# Remodelling a nanobody interface on a bacterial DNA primase

## The target and its site

The target is a DNA primase from the Chryseobacterium group, an enzyme that makes the short primers from which DNA copying starts. The chain modelled here may be only one domain of it.

Target sequence: MEITAIKERLSLSEVLQHYSLQPKNKMLKCFMHEDKTASLQVNLEKNFYKCHACGKTGDVIQFIEDYEKLTKHEAIKKAEGMTNPESALKNTSLGDTGDFG

The binder is a nanobody, a single antibody domain that reaches its target through three loops, CDR1 to CDR3. Its residues are numbered sequentially along the chain, not by an antibody scheme.

Starting nanobody: QVQLAETGGGLVQPGGARTLSCAASESLSNFWFMGWYRQAPGKPRELVAEIADNDTTFYGDSLKGRFTISRDNAANTVNLQMNNLAPEDTALYYCNAESVEYGPLPSYWGQGTQVTVSS

This is the structural model for those sequences.
Amino acid sequence: MEITAIKERLSLSEVLQHYSLQPKNKMLKCFMHEDKTASLQVNLEKNFYKCHACGKTGDVIQFIEDYEKLTKHEAIKKAEGMTNPESALKNTSLGDTGDFG
Amino acid sequence: QVQLAETGGGLVQPGGARTLSCAASESLSNFWFMGWYRQAPGKPRELVAEIADNDTTFYGDSLKGRFTISRDNAANTVNLQMNNLAPEDTALYYCNAESVEYGPLPSYWGQGTQVTVSS
């Protein structure tokens, strides 16, 4: 799957749900440094994030790369797996895992 | 094109106070965040303060609580209150804003306003 297709099909909201991260008032605690206050701003409409403390910003693929500390290639493969139609079918047909994601 | 206009600079005595103001040519609601940066001669530009669209504020590490950023939606300005100024605060102060748009987030910069604290 091409990177542009992945970014069109995978929202930042879905990525945050996968990692069990719930923004409060558009903010999260940054995971790239010790953060006692919520300094990571998320834009769920445009699927971008910015940490105001460390300056890191990016899209859904960059978020996966930074969160799991992956290479760019590994992050792309992970993101592609999150858009897998098989996962969508299981989630739709079973329903018992909907609370996680 | 978004335009940002800084005012309020000038000469200040040590220990003095000053408020900088940044007027935007568009509604402040069009910006994901706005902020103030400064650059002293021969030094890199550094963060002074940012204010997110939810009014959460962030400050550069070296400011020791002396500076306060705020948003005035009625006046369409973002303001920087600076207290207890020292010669180290002498710099060209820039307003910055980032918009909520498609693709890469556009960044807009003002021309800057000079603050000079006499030694």
């Amino acid at each position: 799957m091409e990177i542009t297709a992945i970014k069109e099909r995978l929202s930042l909201s879905e990525v945050l749900q996968h990692y069990s991260l719930q923004p409060k008032n558009k903010m999260l605690k940054c995971f790239m440094h010790e953060d006692k206050t919520a300094s990571l701003q998320v834009n769920l409409e445009k699927n971008f994030y910015k940490c105001h403390a460390c300056g890191k910003t990016g899209d859904v693929i960059q978020f996966i790369e930074d969160y799991e500390k992956l290479t760019k290639h590994e992050a792309i493969k992970k993101a592609e797996g999150m858009t897998n139609p098989e996962s969508a079918l299981k989630n739709t047909s079973l329903g018992d895992t909907g609370d996680f994601g | 094109q978004v335009q940002l206009a800084e005012t309020g600079g000038g000469l200040v005595q040590p220990g003095g106070a000053r408020t900088l103001s940044c007027a935007a040519s568009e509604s402040l609601s069009n910006f994901w965040f706005m902020g103030w940066y400064r650059q002293a001669p021969g030094k890199p530009r550094e963060l002074v303060a940012e204010i997110a669209d939810n009014d959460t504020t962030f400050y550069g590490d070296s400011l020791k609580g002396r500076f306060t950023i705020s948003r005035d939606n009625a006046a369409n300005t973002v303001n920087l209150q600076m207290n207890n100024l020292a010669p180290e605060d002498t710099a060209l102060y820039y307003c910055n804003a980032e918009s909520v748009e498609y693709g890469p987030l556009p960044s807009y910069w003002g021309q800057g306003t000079q603050v000079t604290v006499s030694s």

Every structure and ranking below is a prediction model's reading of the interface; none is a laboratory measurement.

The site combines strands (Gln41 to Asn43, Phe48 to Lys50, Thr57) with neighbouring loops (Asn25 to Met27, Ala38, Ser39, Lys46, His52). It offers an aromatic patch at Phe48 and Tyr49, several lysines, and polar groups around them.

In the starting model, binder Trp32 in CDR1 lies over target Gln41, Asn43, Phe48, Tyr49 and Lys50, and its backbone hydrogen-bonds to Gln41. Beside it, Phe33 covers Lys50 and His52. In CDR2, Glu50 pairs with Lys50 and His52, Asp53 forms a salt bridge with Lys26 and a hydrogen bond to Gln41, Asn54 hydrogen-bonds to the backbone of Asn25, and Phe58 rests against Met27, Ser39 and His52. From CDR3, Leu105 reaches Phe48.

Each step below is compared with the template, meaning the best design so far.

## Step 1: p.Glu98Trp

This change in CDR3 is superior by the score, and Trp98 enters the template. The contacts do not explain why: neither the old glutamate nor the new tryptophan holds a steady contact with the target. Any benefit is presumably indirect.

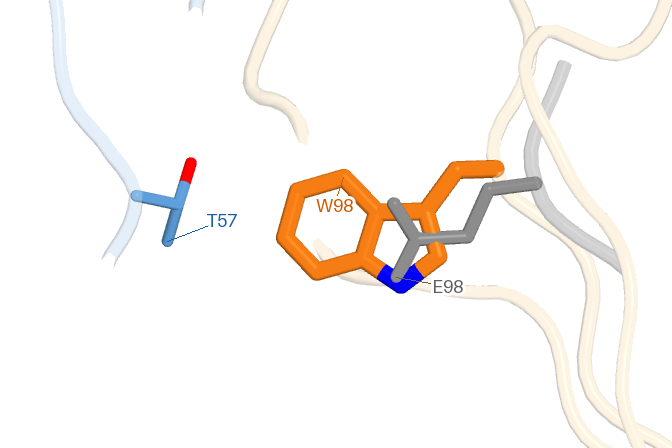
Close-up of p.Glu98Trp near target Thr57, with the old side chain in gray, the new one in orange and the target in blue. The close-ups each come from a single predicted structure, whose polar contacts are dashed; only those that persist from model to model count as bonds in the text.

## Step 2: p.Trp32Tyr

Replacing the central CDR1 tryptophan with tyrosine is far inferior by the score, so Trp32 stays. In the template it spans Gln41, Val42, Asn43, Phe48, Tyr49 and Lys50, and its backbone hydrogen-bonds to Gln41. With Tyr32 the model no longer settles on a trustworthy placement. Tyrosine is aromatic too, but smaller, and probably cannot cover so broad a surface.

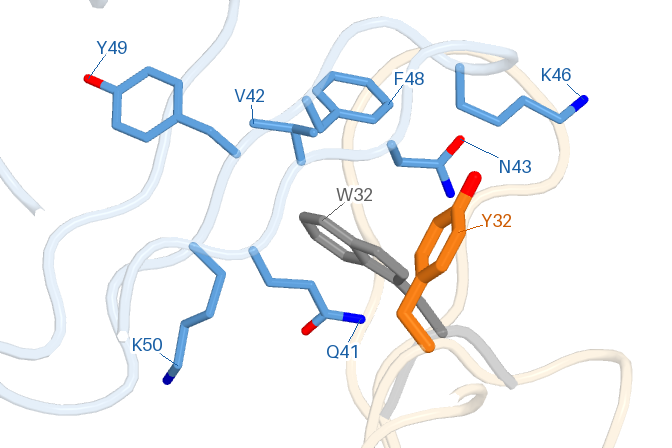
Close-up of p.Trp32Tyr, laid onto the earlier design's pose, with target Gln41, Val42, Asn43, Lys46, Phe48, Tyr49 and Lys50.

## Step 3: p.Val100Ile

By the score, this CDR3 change is level with the template, which keeps Val100. Valine only grazes target Asn43 and Lys46, and isoleucine does the same. One extra carbon on a side chain at the fringe of the interface would be expected to matter little.

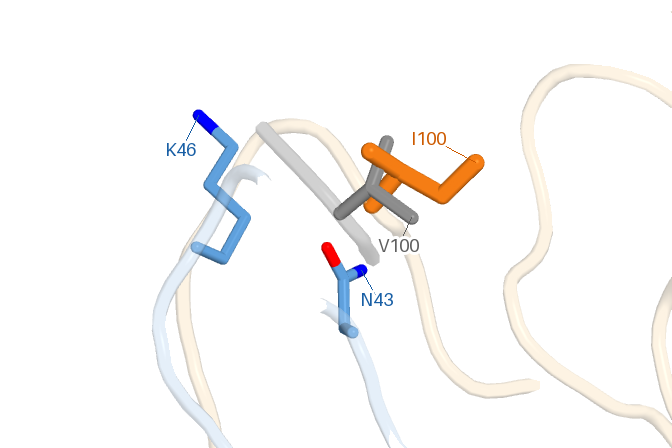
Close-up of p.Val100Ile beside target Asn43 and Lys46.

## Step 4: p.Pro104Gly

Exchanging proline for glycine in CDR3 is far superior by the score, and Gly104 joins the template. Pro104 sits against target Phe48, whereas Gly104 hardly meets it. Its neighbour Leu105 now takes up contact with Phe48 instead. Glycine is small and flexible, so it may let the loop present the leucine more favourably, though the contacts alone do not prove this.

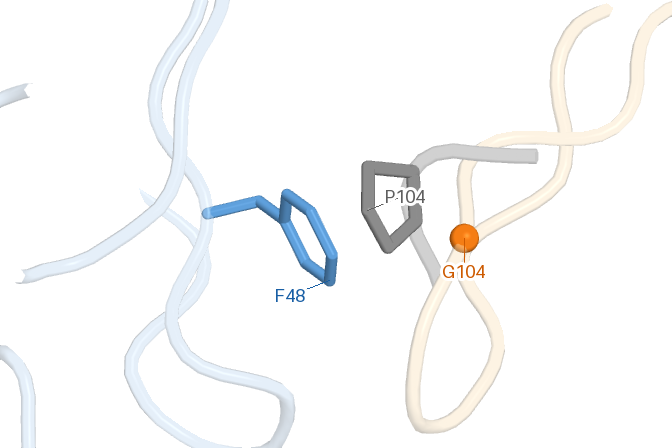
Close-up of p.Pro104Gly at target Phe48.

## Step 5: p.Val100Ile, on the current template

The change seen in step 3, now made beside Gly104, again comes out level by the score, and Val100 is retained. The surroundings differ this time: Val100 already lies against Asn43, Lys46 and Phe48. Ile100 keeps all three contacts and adds a backbone hydrogen bond to Lys46, while Asn54 also packs against Asn25. These modest gains bring no clear predicted advantage.

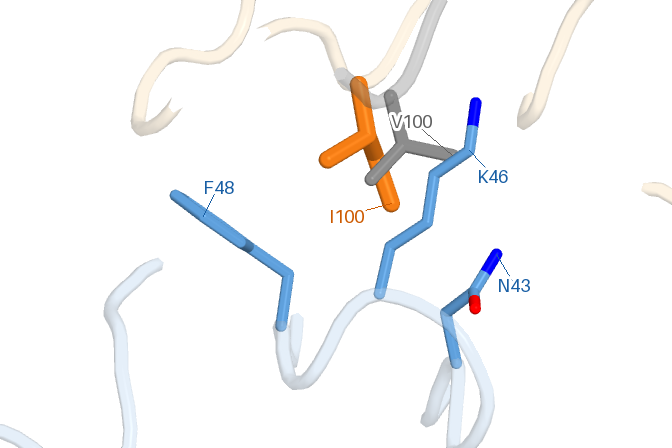
Close-up of p.Val100Ile with target Asn43, Lys46 and Phe48.

## Step 6: p.Asn54Tyr

A tyrosine at this CDR2 position is inferior by the score; the template keeps Asn54. The asparagine side chain hydrogen-bonds to the backbone of target Asn25. Tyr54 gives that up and packs on Asn25 and Lys26. Nearby, Asp53 loses its salt bridge with Lys26, and Glu50 loses both its salt bridge with Lys50 and its packing on His52. The added aromatic surface apparently does not repay the lost polar contacts.

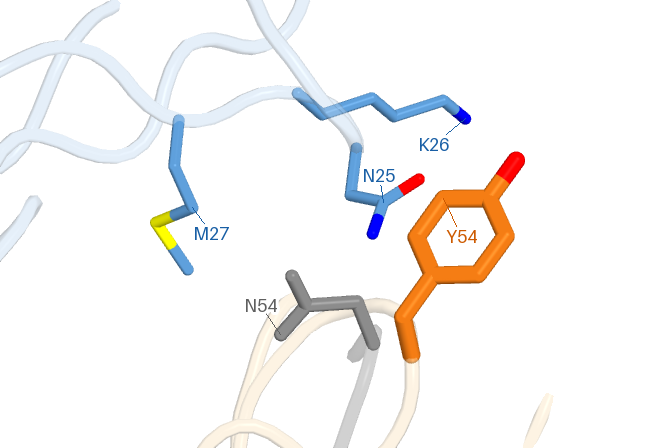
Close-up of p.Asn54Tyr with target Asn25, Lys26 and Met27.

## Step 7: p.Asn54Gln

Glutamine in the same place is far inferior by the score, and Asn54 remains. It carries the same amide group on a longer side chain, yet the hydrogen bond to the backbone of Asn25 disappears and only a glancing contact is left. The salt bridge between Asp53 and target Lys26 goes as well. Length, and not just polarity, therefore seems to matter here.

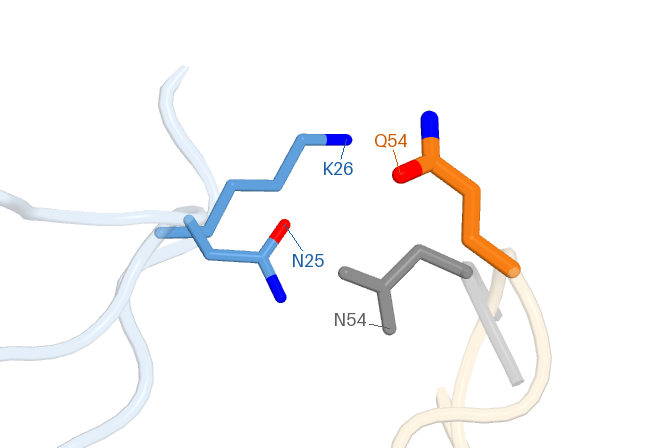
Close-up of p.Asn54Gln at target Asn25 and Lys26, with the old binder laid onto the new pose.

## Step 8: p.Phe58Pro

Proline at this CDR2 position is far inferior by the score, so the template still carries Phe58. The phenylalanine nestles against target Met27, Ser39 and His52. With Pro58, the prediction yields no binding arrangement it can stand behind. Proline lacks the broad aromatic ring and stiffens the backbone; either could contribute.

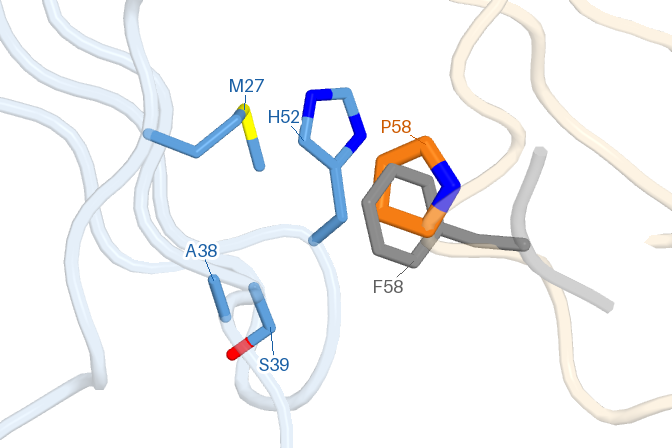
Close-up of p.Phe58Pro, laid onto the earlier design's pose, with target Met27, Ala38, Ser39 and His52.

## Step 9: p.Val100Ile with p.Pro106Val

Together, these two CDR3 changes are superior by the score, and both are carried forward. Ile100 keeps the contacts of Val100 with Asn43, Lys46 and Phe48 and gains a backbone hydrogen bond to Lys46. Residue 106 has no steady target contact before or after. Elsewhere, the salt bridge from Glu50 to Lys50 and the contact of Phe58 with Met27 are lost. Since p.Val100Ile alone was level in step 5, the gain may need Val106, but that change is never tried by itself.

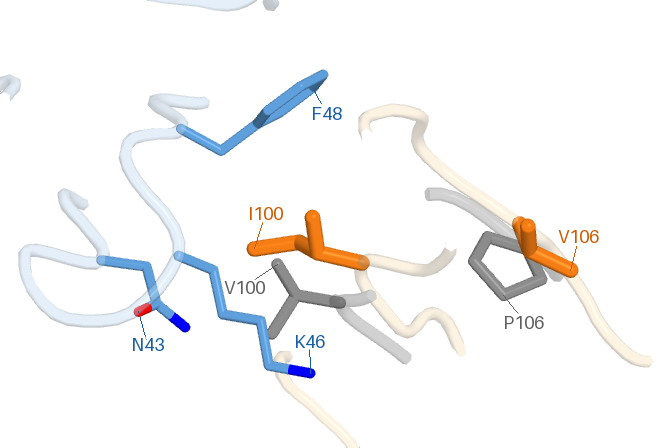
Close-up of p.Val100Ile and p.Pro106Val with target Asn43, Lys46 and Phe48.

## Step 10: p.Asn54Tyr with p.Gly103Tyr

This pair, one change in CDR2 and one in CDR3, is inferior by the score, and neither is kept. Asn54 now touches Met27 as well as bonding to the backbone of Asn25; Tyr54 trades this for packing on Asn25 and Lys26. Gly103 only brushes Phe48, and Tyr103 finds no steady partner. The salt bridge from Asp53 to Lys26 is lost again. The result echoes step 6, but the share owed to Tyr103 cannot be separated.

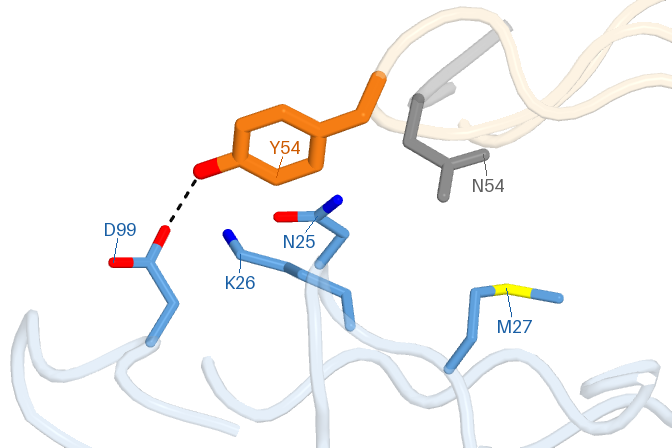
Close-up of p.Asn54Tyr with target Asn25, Lys26, Met27 and Asp99.

## Step 11: p.Trp32Val with p.Ala52Phe

Moving the aromatic bulk from CDR1 to CDR2 in this way is far inferior by the score, and the template is unchanged. Val32 reaches only Lys46 and Phe48, losing the wide footprint of Trp32 and its backbone bond to Gln41. Phe52 does gain Phe48 and His52 beside Gln41, but the whole pose shifts, and Asp53 loses its contacts with Lys26 and Gln41. The new ring evidently does not compensate, although the two changes cannot be judged apart.

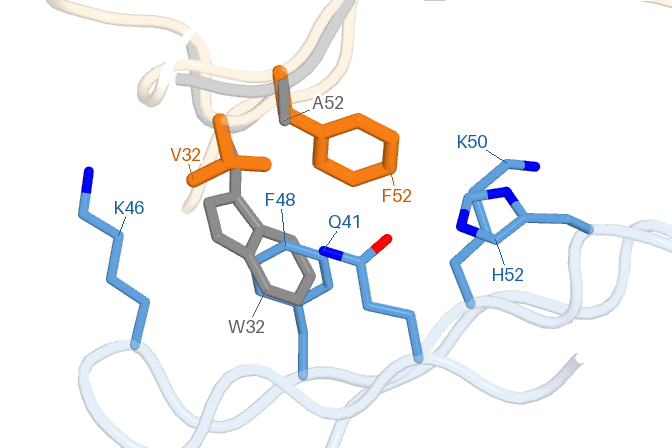
Close-up of p.Trp32Val and p.Ala52Phe with target Gln41, Lys46, Phe48, Lys50 and His52, the old binder laid onto the new pose.

## Step 12: p.Asn54Leu

Leucine at position 54 is inferior by the score, and Asn54 stays in place. Leu54 packs on Asn25 but cannot form the side-chain hydrogen bond to that residue's backbone. Thr56 and Phe58 both gain contact with target Met27, while Ala52 loses Gln41. The extra greasy contacts seem not to make up for the missing polar one.

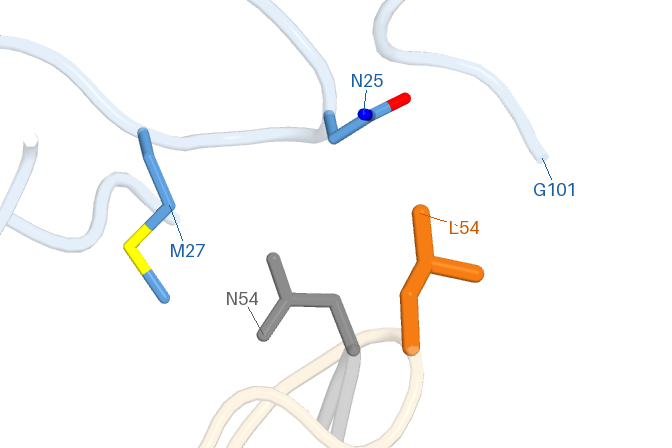
Close-up of p.Asn54Leu with target Asn25, Met27 and Gly101.

## Step 13: p.Trp32Ile

Isoleucine in place of the CDR1 tryptophan is far inferior by the score, and Trp32 is retained. The original residue spreads over Gln41 to Asn43 and Phe48 to Lys50; with Ile32, no reliable pose emerges. Isoleucine is greasy but smaller and not aromatic, so hydrophobic character alone is probably insufficient.

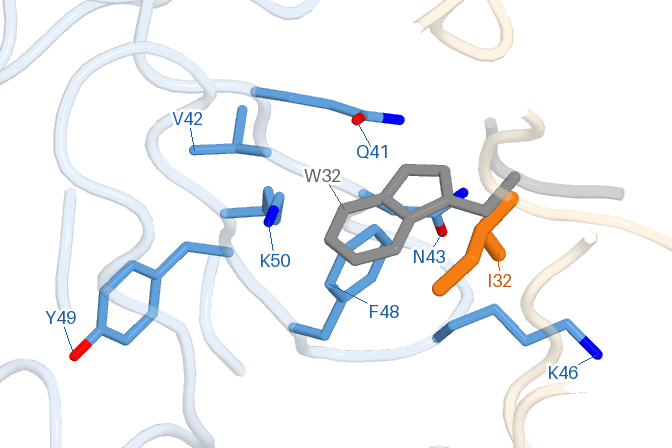
Close-up of p.Trp32Ile with target Gln41, Val42, Asn43, Lys46, Phe48, Tyr49 and Lys50.

## Step 14: p.Phe33Asn

Asparagine at this CDR1 position is far inferior by the score; the template holds on to Phe33. The phenylalanine covers Lys50 and His52, whereas Asn33 swaps that packing for a hydrogen bond to Gln41. Trp32 then loses its own backbone bond to Gln41, and Ala52 and Asn54 each lose a contact. A small polar side chain seems a poor substitute for an aromatic one here.

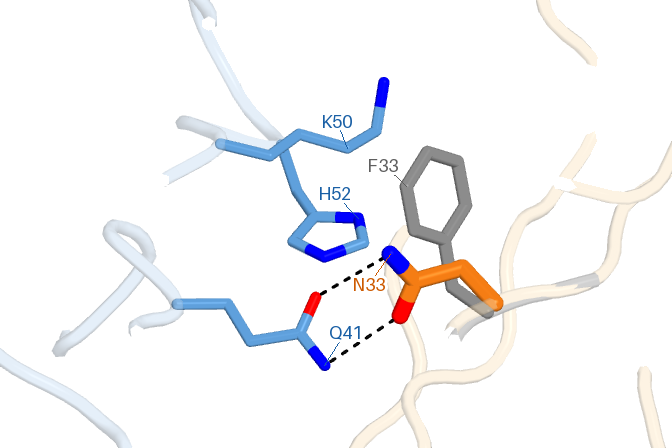
Close-up of p.Phe33Asn with target Gln41, Lys50 and His52.

## Step 15: p.Glu50Arg with p.Phe58Leu

These two CDR2 changes are far inferior by the score when made together, and both are dropped. Glu50 bonds to and packs on His52, while Phe58 touches Ser39 and His52. No dependable placement survives the double change. Arginine brings positive charge close to target Lys50, a likely source of repulsion, but the loss of the Phe58 ring may be just as important.

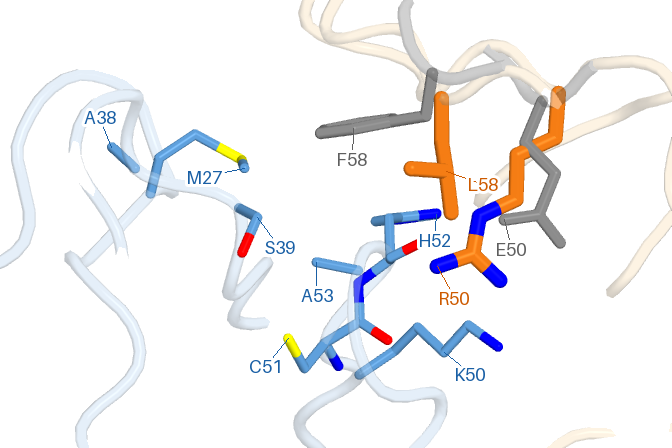
Close-up of p.Glu50Arg and p.Phe58Leu, laid onto the earlier design's pose, with target Ala38, Ser39, Lys50 and His52 among the residues drawn.

## Step 16: p.Phe33Leu

Leucine for Phe33 is far inferior by the score, and the phenylalanine stays. Its packing on Lys50 and His52 has no confident counterpart in the variant, whose position on the target is left unresolved. Leucine is hydrophobic but has no aromatic ring, which suggests that the ring itself counts.

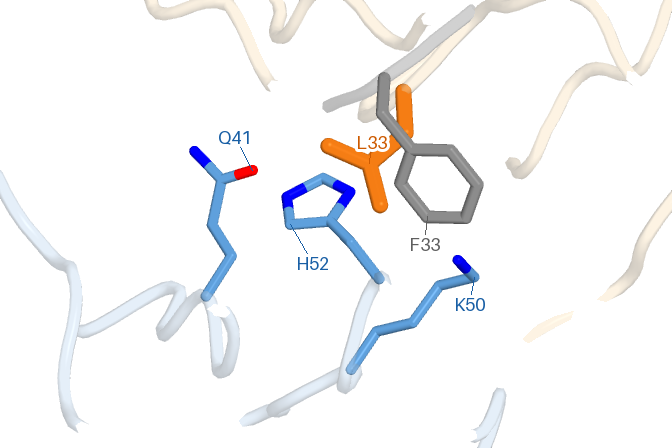
Close-up of p.Phe33Leu with target Gln41, Lys50 and His52.

## Step 17: p.Asp53Gln with p.Ile100Glu

This pairing of a CDR2 and a CDR3 change is far inferior by the score, so Asp53 and Ile100 remain. Asp53 provides the salt bridge to Lys26 and a hydrogen bond to Gln41; Ile100 packs on Asn43, Lys46 and Phe48. The model offers no credible pose for the pair. Glutamine is uncharged and cannot keep the salt bridge, but how much each change costs is unknown.

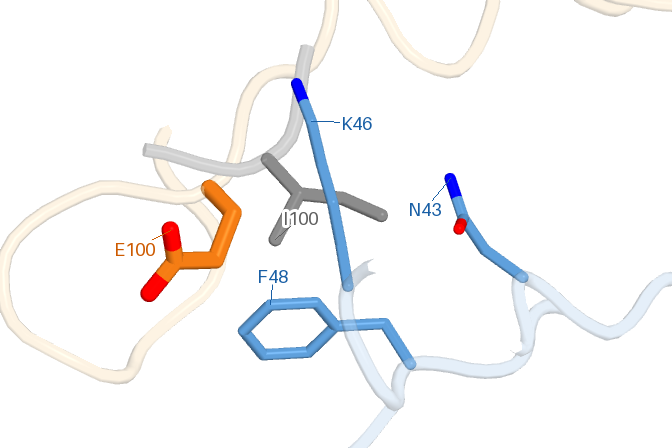
Close-up of p.Ile100Glu with target Asn43, Lys46 and Phe48.

## Step 18: p.Glu50Leu

Leucine at position 50 in CDR2 is level by the score, and the template keeps Glu50. Leu50 still packs on His52 but loses the hydrogen bond, and Leu105 gives up its contact with Thr57. Retained packing may roughly offset the lost polar contact.

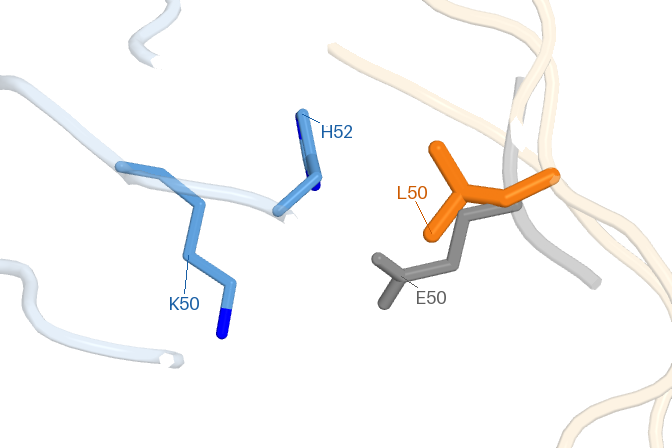
Close-up of p.Glu50Leu with target Lys50 and His52.

## The final design

The best design is the template from step 9. It carries p.Glu98Trp, p.Val100Ile, p.Pro104Gly and p.Pro106Val, and is far superior to the start by the score, with a confidently predicted interface.

Final nanobody: QVQLAETGGGLVQPGGARTLSCAASESLSNFWFMGWYRQAPGKPRELVAEIADNDTTFYGDSLKGRFTISRDNAANTVNLQMNNLAPEDTALYYCNAWSIEYGGLVSYWGQGTQVTVSS

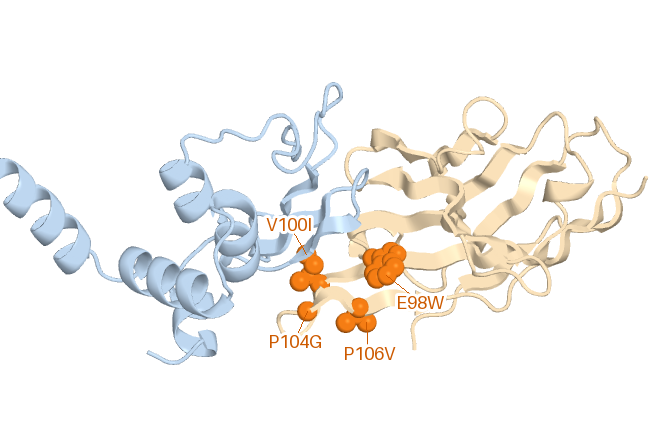
The whole final complex, with the target in pale blue, the binder in pale orange and the side chains that differ from the start as orange spheres.

## What this target wants from a binder

The predictions favor two aromatic anchors in CDR1. Position 32 needs tryptophan over the Gln41 to Asn43 and Phe48 to Lys50 surface: tyrosine and isoleucine both fail there, as does valine in a paired change. Position 33 needs phenylalanine against Lys50 and His52, since neither leucine nor asparagine replaces it.

In CDR2, position 54 favors a short amide side chain that bonds to the backbone of Asn25. Longer, bulkier or greasy replacements all rank lower. An acid at position 53 suits Lys26, though its replacement is tested only in a pair. Position 58 favors phenylalanine over proline, while leucine there is judged only alongside another change. Position 50 tolerates glutamate or leucine; arginine is doubtful, but is likewise tested only in a pair.

In CDR3, a branched hydrophobic residue at position 100 fits beside Asn43, Lys46 and Phe48, with valine and isoleucine close to equal. Glycine at 104 is strongly favored, and tryptophan at 98 helps without touching the target, a reminder that direct contacts do not account for every predicted gain. What to avoid is shrinking the CDR1 aromatics, or giving up the polar bond at Asn25 for extra bulk.